# Nanobody replacements against a RelE/ParE family toxin

The target is a type II toxin-antitoxin system RelE/ParE family toxin from Bacillota.

Target sequence, possibly one domain of the protein: MKVLVDQSVFLFLKENKISISKEIKEIISSLKNFPKMYPRIANDDSIRHFFIKNIEFGYMIDEDKIIIADCKFTKSNKTLKIKRYLNKLTNR

Starting nanobody, numbered sequentially along the chain: QLQLVESGGGLVQAGGSMRLSCAASRNTNNMYMGWHRQAPGKQRELVAKILYGSTDYADSVKGRFTISRDNTKNTVYLQMNSLKVEDTAVYYCAAYRYLRNQTYWGQGTQVTVSS

Structure prediction before any mutation:
């Protein structure tokens, strides 16, 4: 299977000075052989995800192609709880 | 910042066909693109969505509506066939960035199906 990476993923990695070339090559190689090896984000969603360090990557299988479509920094549970608490105090 | 502009709405007889267009101000390849509609007195509902070649439809429009996109024109289409009076609504183009929980909306275009 062919693996494609969206331009926005390259830009994200470049803008944030993230060096994960070895890790992403290993995952791309694994995906070529086992496209469904990583879980879906939700049971009814076609988007699957994997993680490298603190970065979440979303991908999908489209016919005979695998497309790594987007990525973002993950948030820790502690950080999310603090933000929700502060939002309740400041946003009514 | 992303702007979405719908066109192609209007008046059509029941059983007729209509094609909506949504032009995006920049590349949206990595976003879900979708059509929502809101009839008078009802909540806005998802009609169709597309990400690359993956499509999904509301049950009420399956087999009658087709979503497609032309990435060279940053444009998404909704082909509506076998139109019914119940399809009367304002149709909104939307773009979603699923990992980022960001949604962008167009102004909407009116579709009126007369019996």
């Amino acid at each position: 299977m062919k693996v494609l990476v969206d331009q926005s993923v390259f830009l994200f990695l470049k803008e944030n000075k993230i060096s994960i070339s070895k890790e992403i090559k290993e995952i791309i190689s694994s995906l070529k052989n086992f496209p469904k090896m990583y879980p879906r984000i939700a049971n009814d969603d076609s988007i699957r995800h994997f993680f490298i360090k603190n970065i979440e990557f979303g991908y999908m299988i489209d016919e005979d192609k695998i497309i790594i479509a987007d990525c973002k920094f993950t948030k820790s549970n502690k950080t999310l709880k603090i933000k929700r608490y502060l939002n309740k105090l400041t946003n009514r | 910042q992303l702007q979405l502009v719908e066109s192609g709405g209007g008046l059509v007889q029941a059983g007729g066909s209509m094609r909506l267009s949504c032009a995006a101000s920049r590349n949206t390849n990595n976003m879900y693109m979708g059509w929502h509609r809101q009839a008078p007195g009802k909540q806005r509902e998802l009609v169709a969505k597309i990400l690359y070649g993956s499509t999904d439809y509301a049950d009420s429009v399956k087999g009658r509506f087709t979503i497609s996109r032309d990435n060279t024109k940053n444009t998404v289409y909704l082909q509506m066939n076998s139109l019914k009076v119940e399809d009367t609504a304002v149709y909104y183009c939307a773009a979603y960035r699923y990992l980022r929980n960001q949604t962008y909306w167009g102004q909407g275009t009116q579709v009126t199906v007369s019996s």

Every structure and binding effect here is a computational prediction, not an experimental measurement.

## 1. N30R

Q: Is the N30R mutant predicted to bind better than the starting design?

A: No, it is predicted to be worse. Binder N30, in CDR1, hydrogen-bonds to S8 in a target helix. The long, charged arginine may not fit that spot, but the mutant has no reliable pose to confirm this. The start remains the working design.

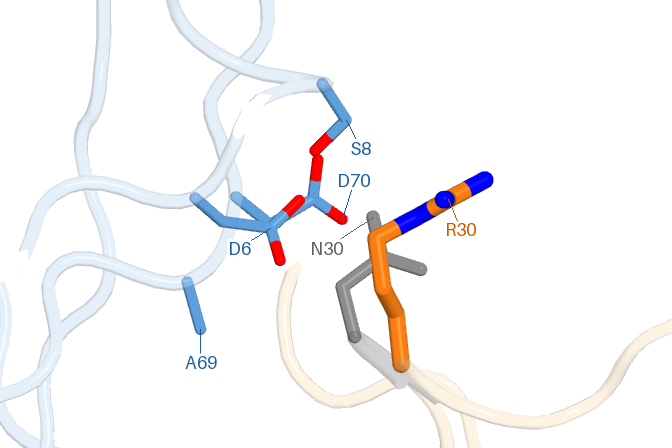
N30R near target D6, S8, A69 and D70, with the old side chain gray, the new one orange and target residues blue. In every panel, a dashed line is a polar contact in that particular model; only those that persist from model to model count as bonds in the text.

## 2. R97H

Q: Does R97H make the binder stick better to the target?

A: No, it makes predicted binding far worse. Binder R97, in CDR3, forms a salt bridge with target D70. Histidine is shorter and mostly uncharged, so it probably cannot take over, though its placement is uncertain.

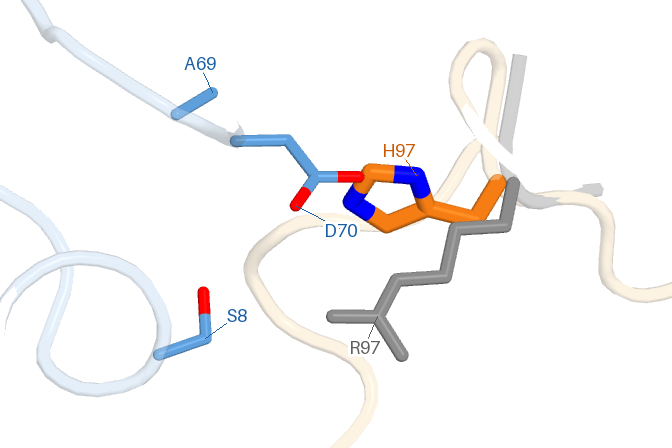
R97H laid onto the working design's pose, near target S8, A69 and D70.

## 3. L99D

Q: What does L99D do to the interaction with the target?

A: It greatly loosens the predicted interaction. Binder L99, in CDR3, rests against target strand residues E56, D70, C71 and K72. No dependable pose emerges, but aspartate would plausibly give up nonpolar contact and bring a negative charge beside two acidic residues.

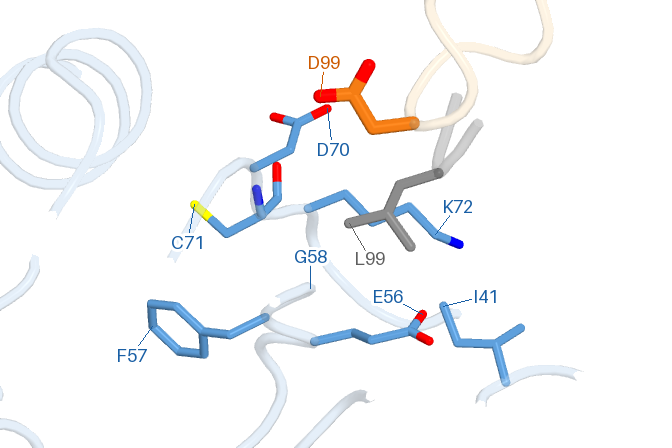
L99D laid onto the working design's pose, near target E56, D70, C71 and K72.

## 4. L99H

Q: What verdict would you give L99H for binding the target?

A: Unfavourable; predicted binding drops sharply. The mutant's contacts are uncertain. Together with L99D, the result suggests that the target patch around binder L99 prefers a nonpolar side chain, despite its charged residues.

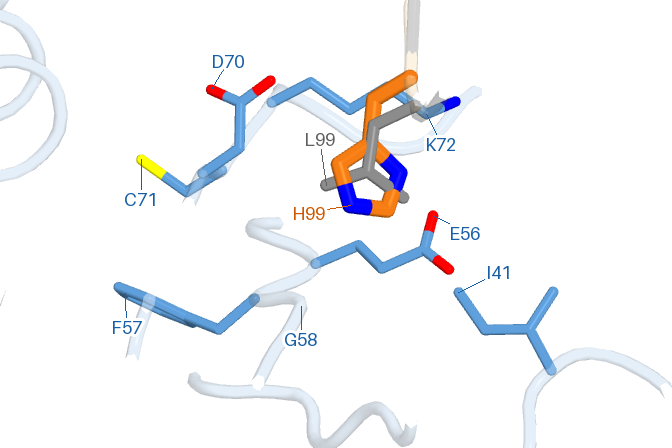
L99H laid onto the working design's pose, near target E56, D70, C71 and K72.

## 5. N30D

Q: Is the N30D mutant predicted to be the better binder here?

A: No, it is predicted to be far worse, and it cannot be placed with confidence. Aspartate resembles the asparagine that bonds to target S8, but its side chain is negative and cannot donate a hydrogen bond. Either difference could matter.

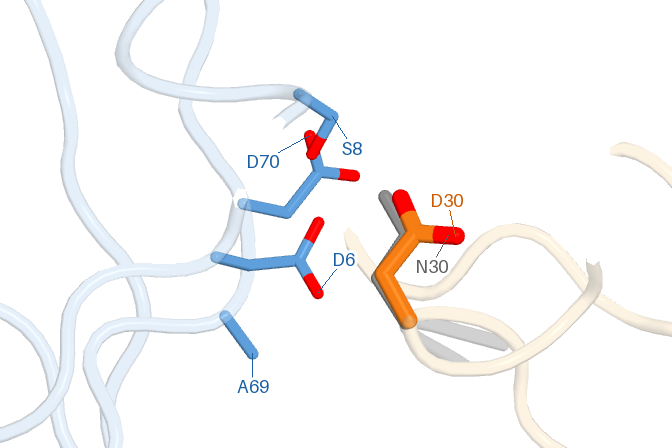
N30D laid onto the working design's pose, near target D6, S8, A69 and D70.

## 6. Y98R

Q: In your view, does Y98R make the binder stick better?

A: Yes, it improves predicted binding. Binder Y98, in CDR3, lies against target loop residue I41. Arginine keeps that contact, reaches target I47 and D45, and forms a salt bridge with D45. Its long stem and positive tip seem to suit this partly nonpolar, partly acidic loop.

Elsewhere, binder N30 now touches target A69 and hydrogen-bonds to its backbone, while binder L99 meets target F57. Y98R joins the working design.

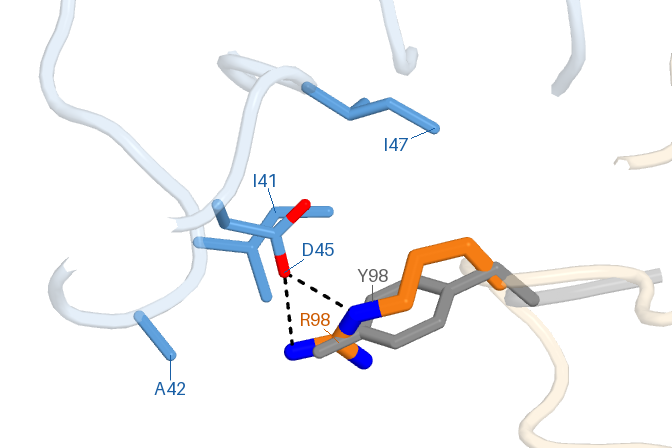
Y98R with target I41, A42, D45 and I47.

## 7. G53S

Q: What does G53S do to the interaction?

A: It tightens the predicted interaction. Binder G53, in CDR2, hydrogen-bonds through its backbone to target D62. Serine keeps that bond and adds others to target D62 and E63, which likely explains the gain, even as binder L51 loses contact with target I47. The working design becomes G53S/Y98R.

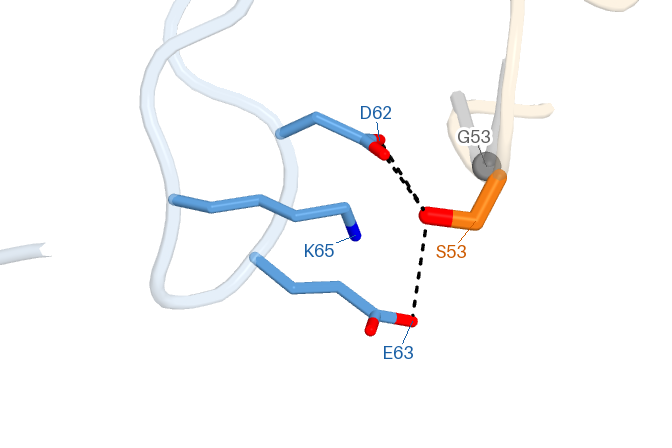
G53S with target D62, E63 and K65.

## 8. L51W

Q: What is your verdict on L51W?

A: Unfavourable; predicted binding goes down. Binder L51, in CDR2, sits against target M60. Tryptophan touches both M60 and target I47, but the binder shifts. Making room for the bulky ring may cost more than the added contact returns.

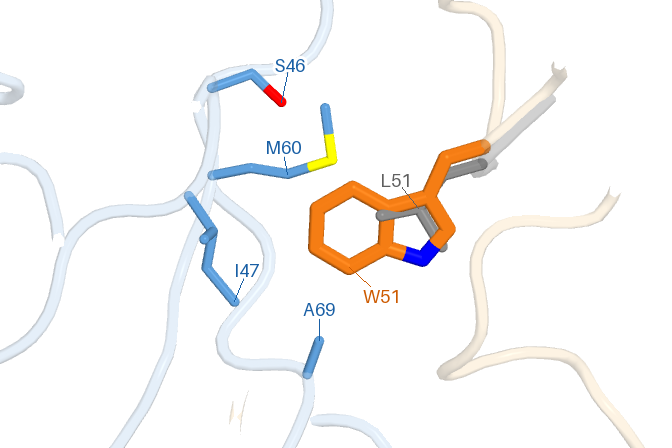
L51W with target S46, I47, M60 and A69.

## 9. S53P

Q: Is the S53P mutant predicted to bind better than the working design?

A: No, it is predicted to be worse. Proline has neither a hydroxyl nor a backbone NH, and serine's bonds to target D62 and E63 give way to a glancing contact with target I61.

The binder also moves. Its N30 swaps a hydrogen bond with target S8 for one with D6, its Y52 loses target D6 and M60, and its L51 meets target S46.

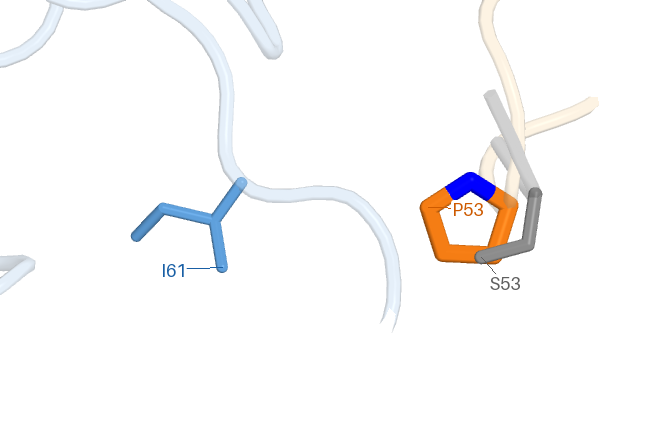
S53P near target I61, with the earlier binder laid onto the new pose.

## 10. N30P

Q: Does N30P help the binder stick to the target?

A: No, it makes predicted binding far worse. Proline rests against target A69 and D70 but loses asparagine's hydrogen bonds to target S8 and the A69 backbone. Packing alone appears to be a poor substitute for them.

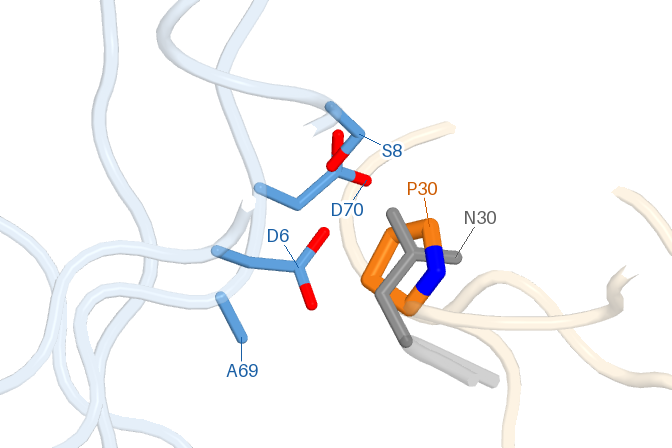
N30P with target D6, S8, A69 and D70.

## 11. S53K

Q: How does S53K affect the interaction with the target?

A: It loosens the predicted interaction. Lysine forms a salt bridge with target E63, but gives up serine's hydrogen bonds and brings its positive charge close to target K65. Binder Y52 also loses its contacts with target D6 and A69. These costs seem to outweigh the new bridge.

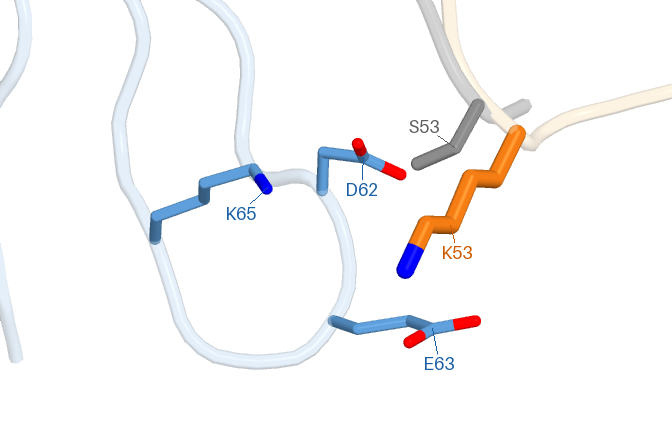
S53K with target D62, E63 and K65.

## 12. N30V

Q: What verdict would you give N30V?

A: Unfavourable; predicted binding falls steeply. There is no trustworthy pose to inspect, but valine's nonpolar side chain cannot reproduce the hydrogen bonds to target S8 and A69. The replacements tried here all fit a need for asparagine's compact, neutral amide.

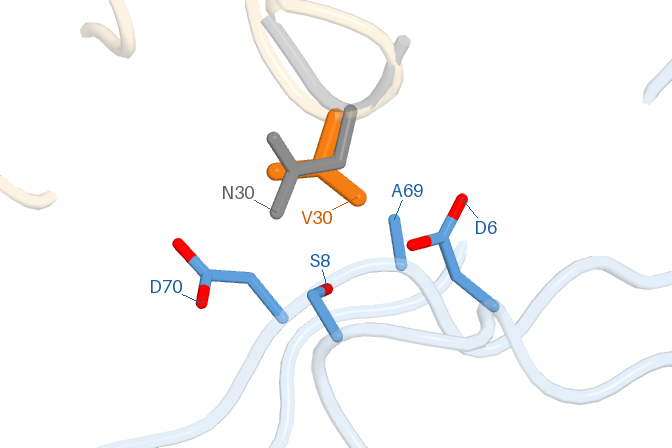
N30V laid onto the working design's pose, near target D6, S8, A69 and D70.

## 13. N101G

Q: Is the N101G mutant predicted to be the better binder here?

A: Yes, it is predicted to be better. Neither residue at this CDR3 position makes a lasting target contact. Binder N30 stops packing against target A69, and binder R97 loses its salt bridge with target D70, so the contacts do not explain the gain. Glycine might let the loop bend more comfortably. The working design becomes G53S/Y98R/N101G.

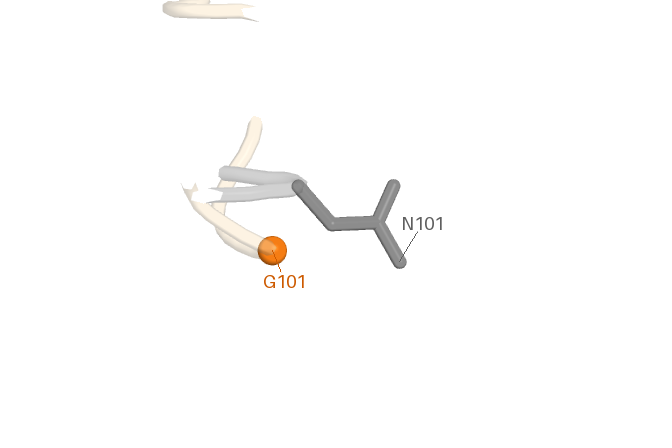
N101G, with no target residue near enough to be drawn.

## 14. Y52L

Q: Would you expect Y52L to make the binder stick better?

A: No, it makes predicted binding far worse. Binder Y52, in CDR2, hydrogen-bonds to target D6 and lies across strand residues M60, I67 and A69. Leucine keeps target M60 and I67 and touches D62, but loses A69 and the D6 bond.

Binder S53 and S54 also lose their backbone bonds to target D62, and binder R98 stops packing against target D45. New hydrogen bonds from binder N30 to target D6 and binder Y32 to target D44 apparently cannot compensate. Tyrosine may help seat the whole CDR2 loop.

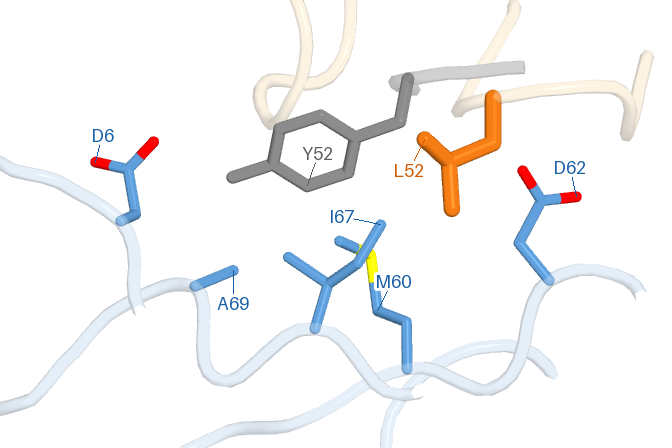
Y52L with target D6, M60, D62, I67 and A69.

## 15. L99F

Q: What does L99F do to the interaction?

A: It loosens the predicted interaction. Phenylalanine retains leucine's contacts with target E56, F57, G58, D70, C71 and K72, and adds I41. Binder Y32 gains hydrogen bonds to target D45 and the S46 backbone, and binder N30 again lies against target A69.

However, binder S54 loses its backbone bond to target D62, and binder R98 and R100 lose packing against target D45 and K72, respectively. The larger ring may nudge other residues out of place.

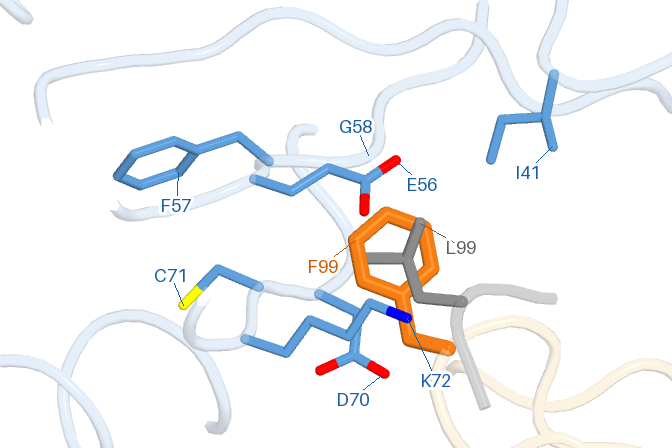
L99F with target I41, E56, F57, G58, D70, C71 and K72.

## 16. Y52I

Q: How would you judge Y52I for binding the target?

A: Unfavourable; predicted binding goes far down, and the pose is uncertain. Like leucine, isoleucine lacks the hydroxyl that can bond to target D6 and the broad ring that spans target M60, I67 and A69. Being nonpolar is apparently not enough here.

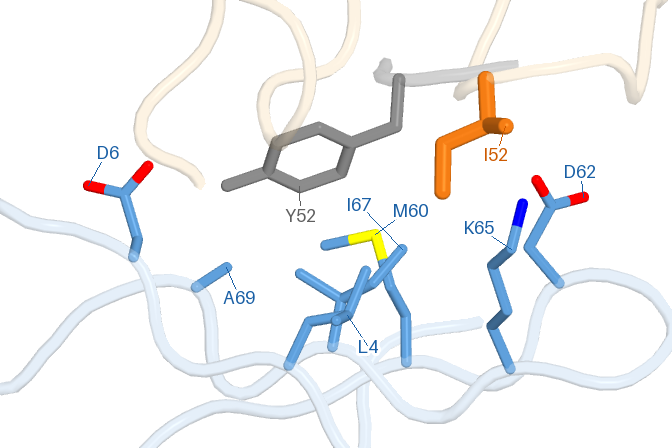
Y52I with target L4, D6, M60, I67 and A69.

## 17. R97Y

Q: Is the R97Y mutant predicted to bind better than the working design?

A: No, it is predicted to be worse. Binder R97 now only grazes target D70, as does tyrosine, so direct contacts explain little. Binder N30 gains contact with target D6, while binder R100 loses target K72. Arginine's charge may help near D70 even without a salt bridge, which would also fit R97H.

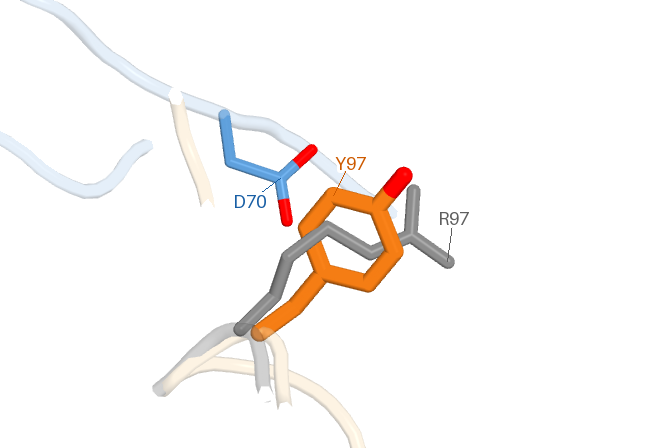
R97Y with target D70.

## What this target wants from a binder

The best design overall is G53S/Y98R/N101G, predicted to bind far better than the start, with a confidently modelled interface.

Its sequence: QLQLVESGGGLVQAGGSMRLSCAASRNTNNMYMGWHRQAPGKQRELVAKILYSSTDYADSVKGRFTISRDNTKNTVYLQMNSLKVEDTAVYYCAAYRRLRGQTYWGQGTQVTVSS

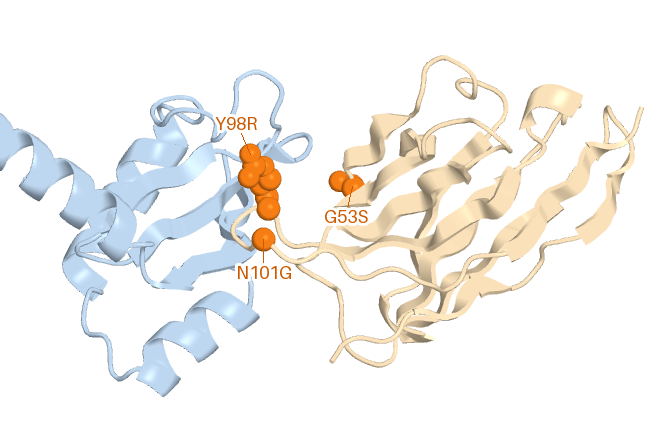
The whole final complex, with the target pale blue, the binder pale orange and side chains that differ from the start as orange spheres.

In CDR1, the predictions favor asparagine at binder position 30, bonding to target S8 and the A69 backbone. In CDR2, they favor leucine at 51 against target M60, tyrosine at 52 reaching target D6 across a nonpolar patch, and a small hydrogen-bonding serine at 53 beside target D62 and E63.

In CDR3, they favor arginine at 98 for target D45, medium-sized nonpolar leucine at 99 against the target strands, and, for less clear reasons, arginine at 97 and glycine at 101. Binder R100 forms a salt bridge with target D70, binder S54 bonds to target D62, and binder Y32 rests on target I47, though no mutant tests these positions.

The predictions argue against bulkier rings at 51 and 99, polar or acidic residues at 99, aliphatic residues at 52, proline or lysine at 53, and giving up the amide at 30 or the positive charge at 97.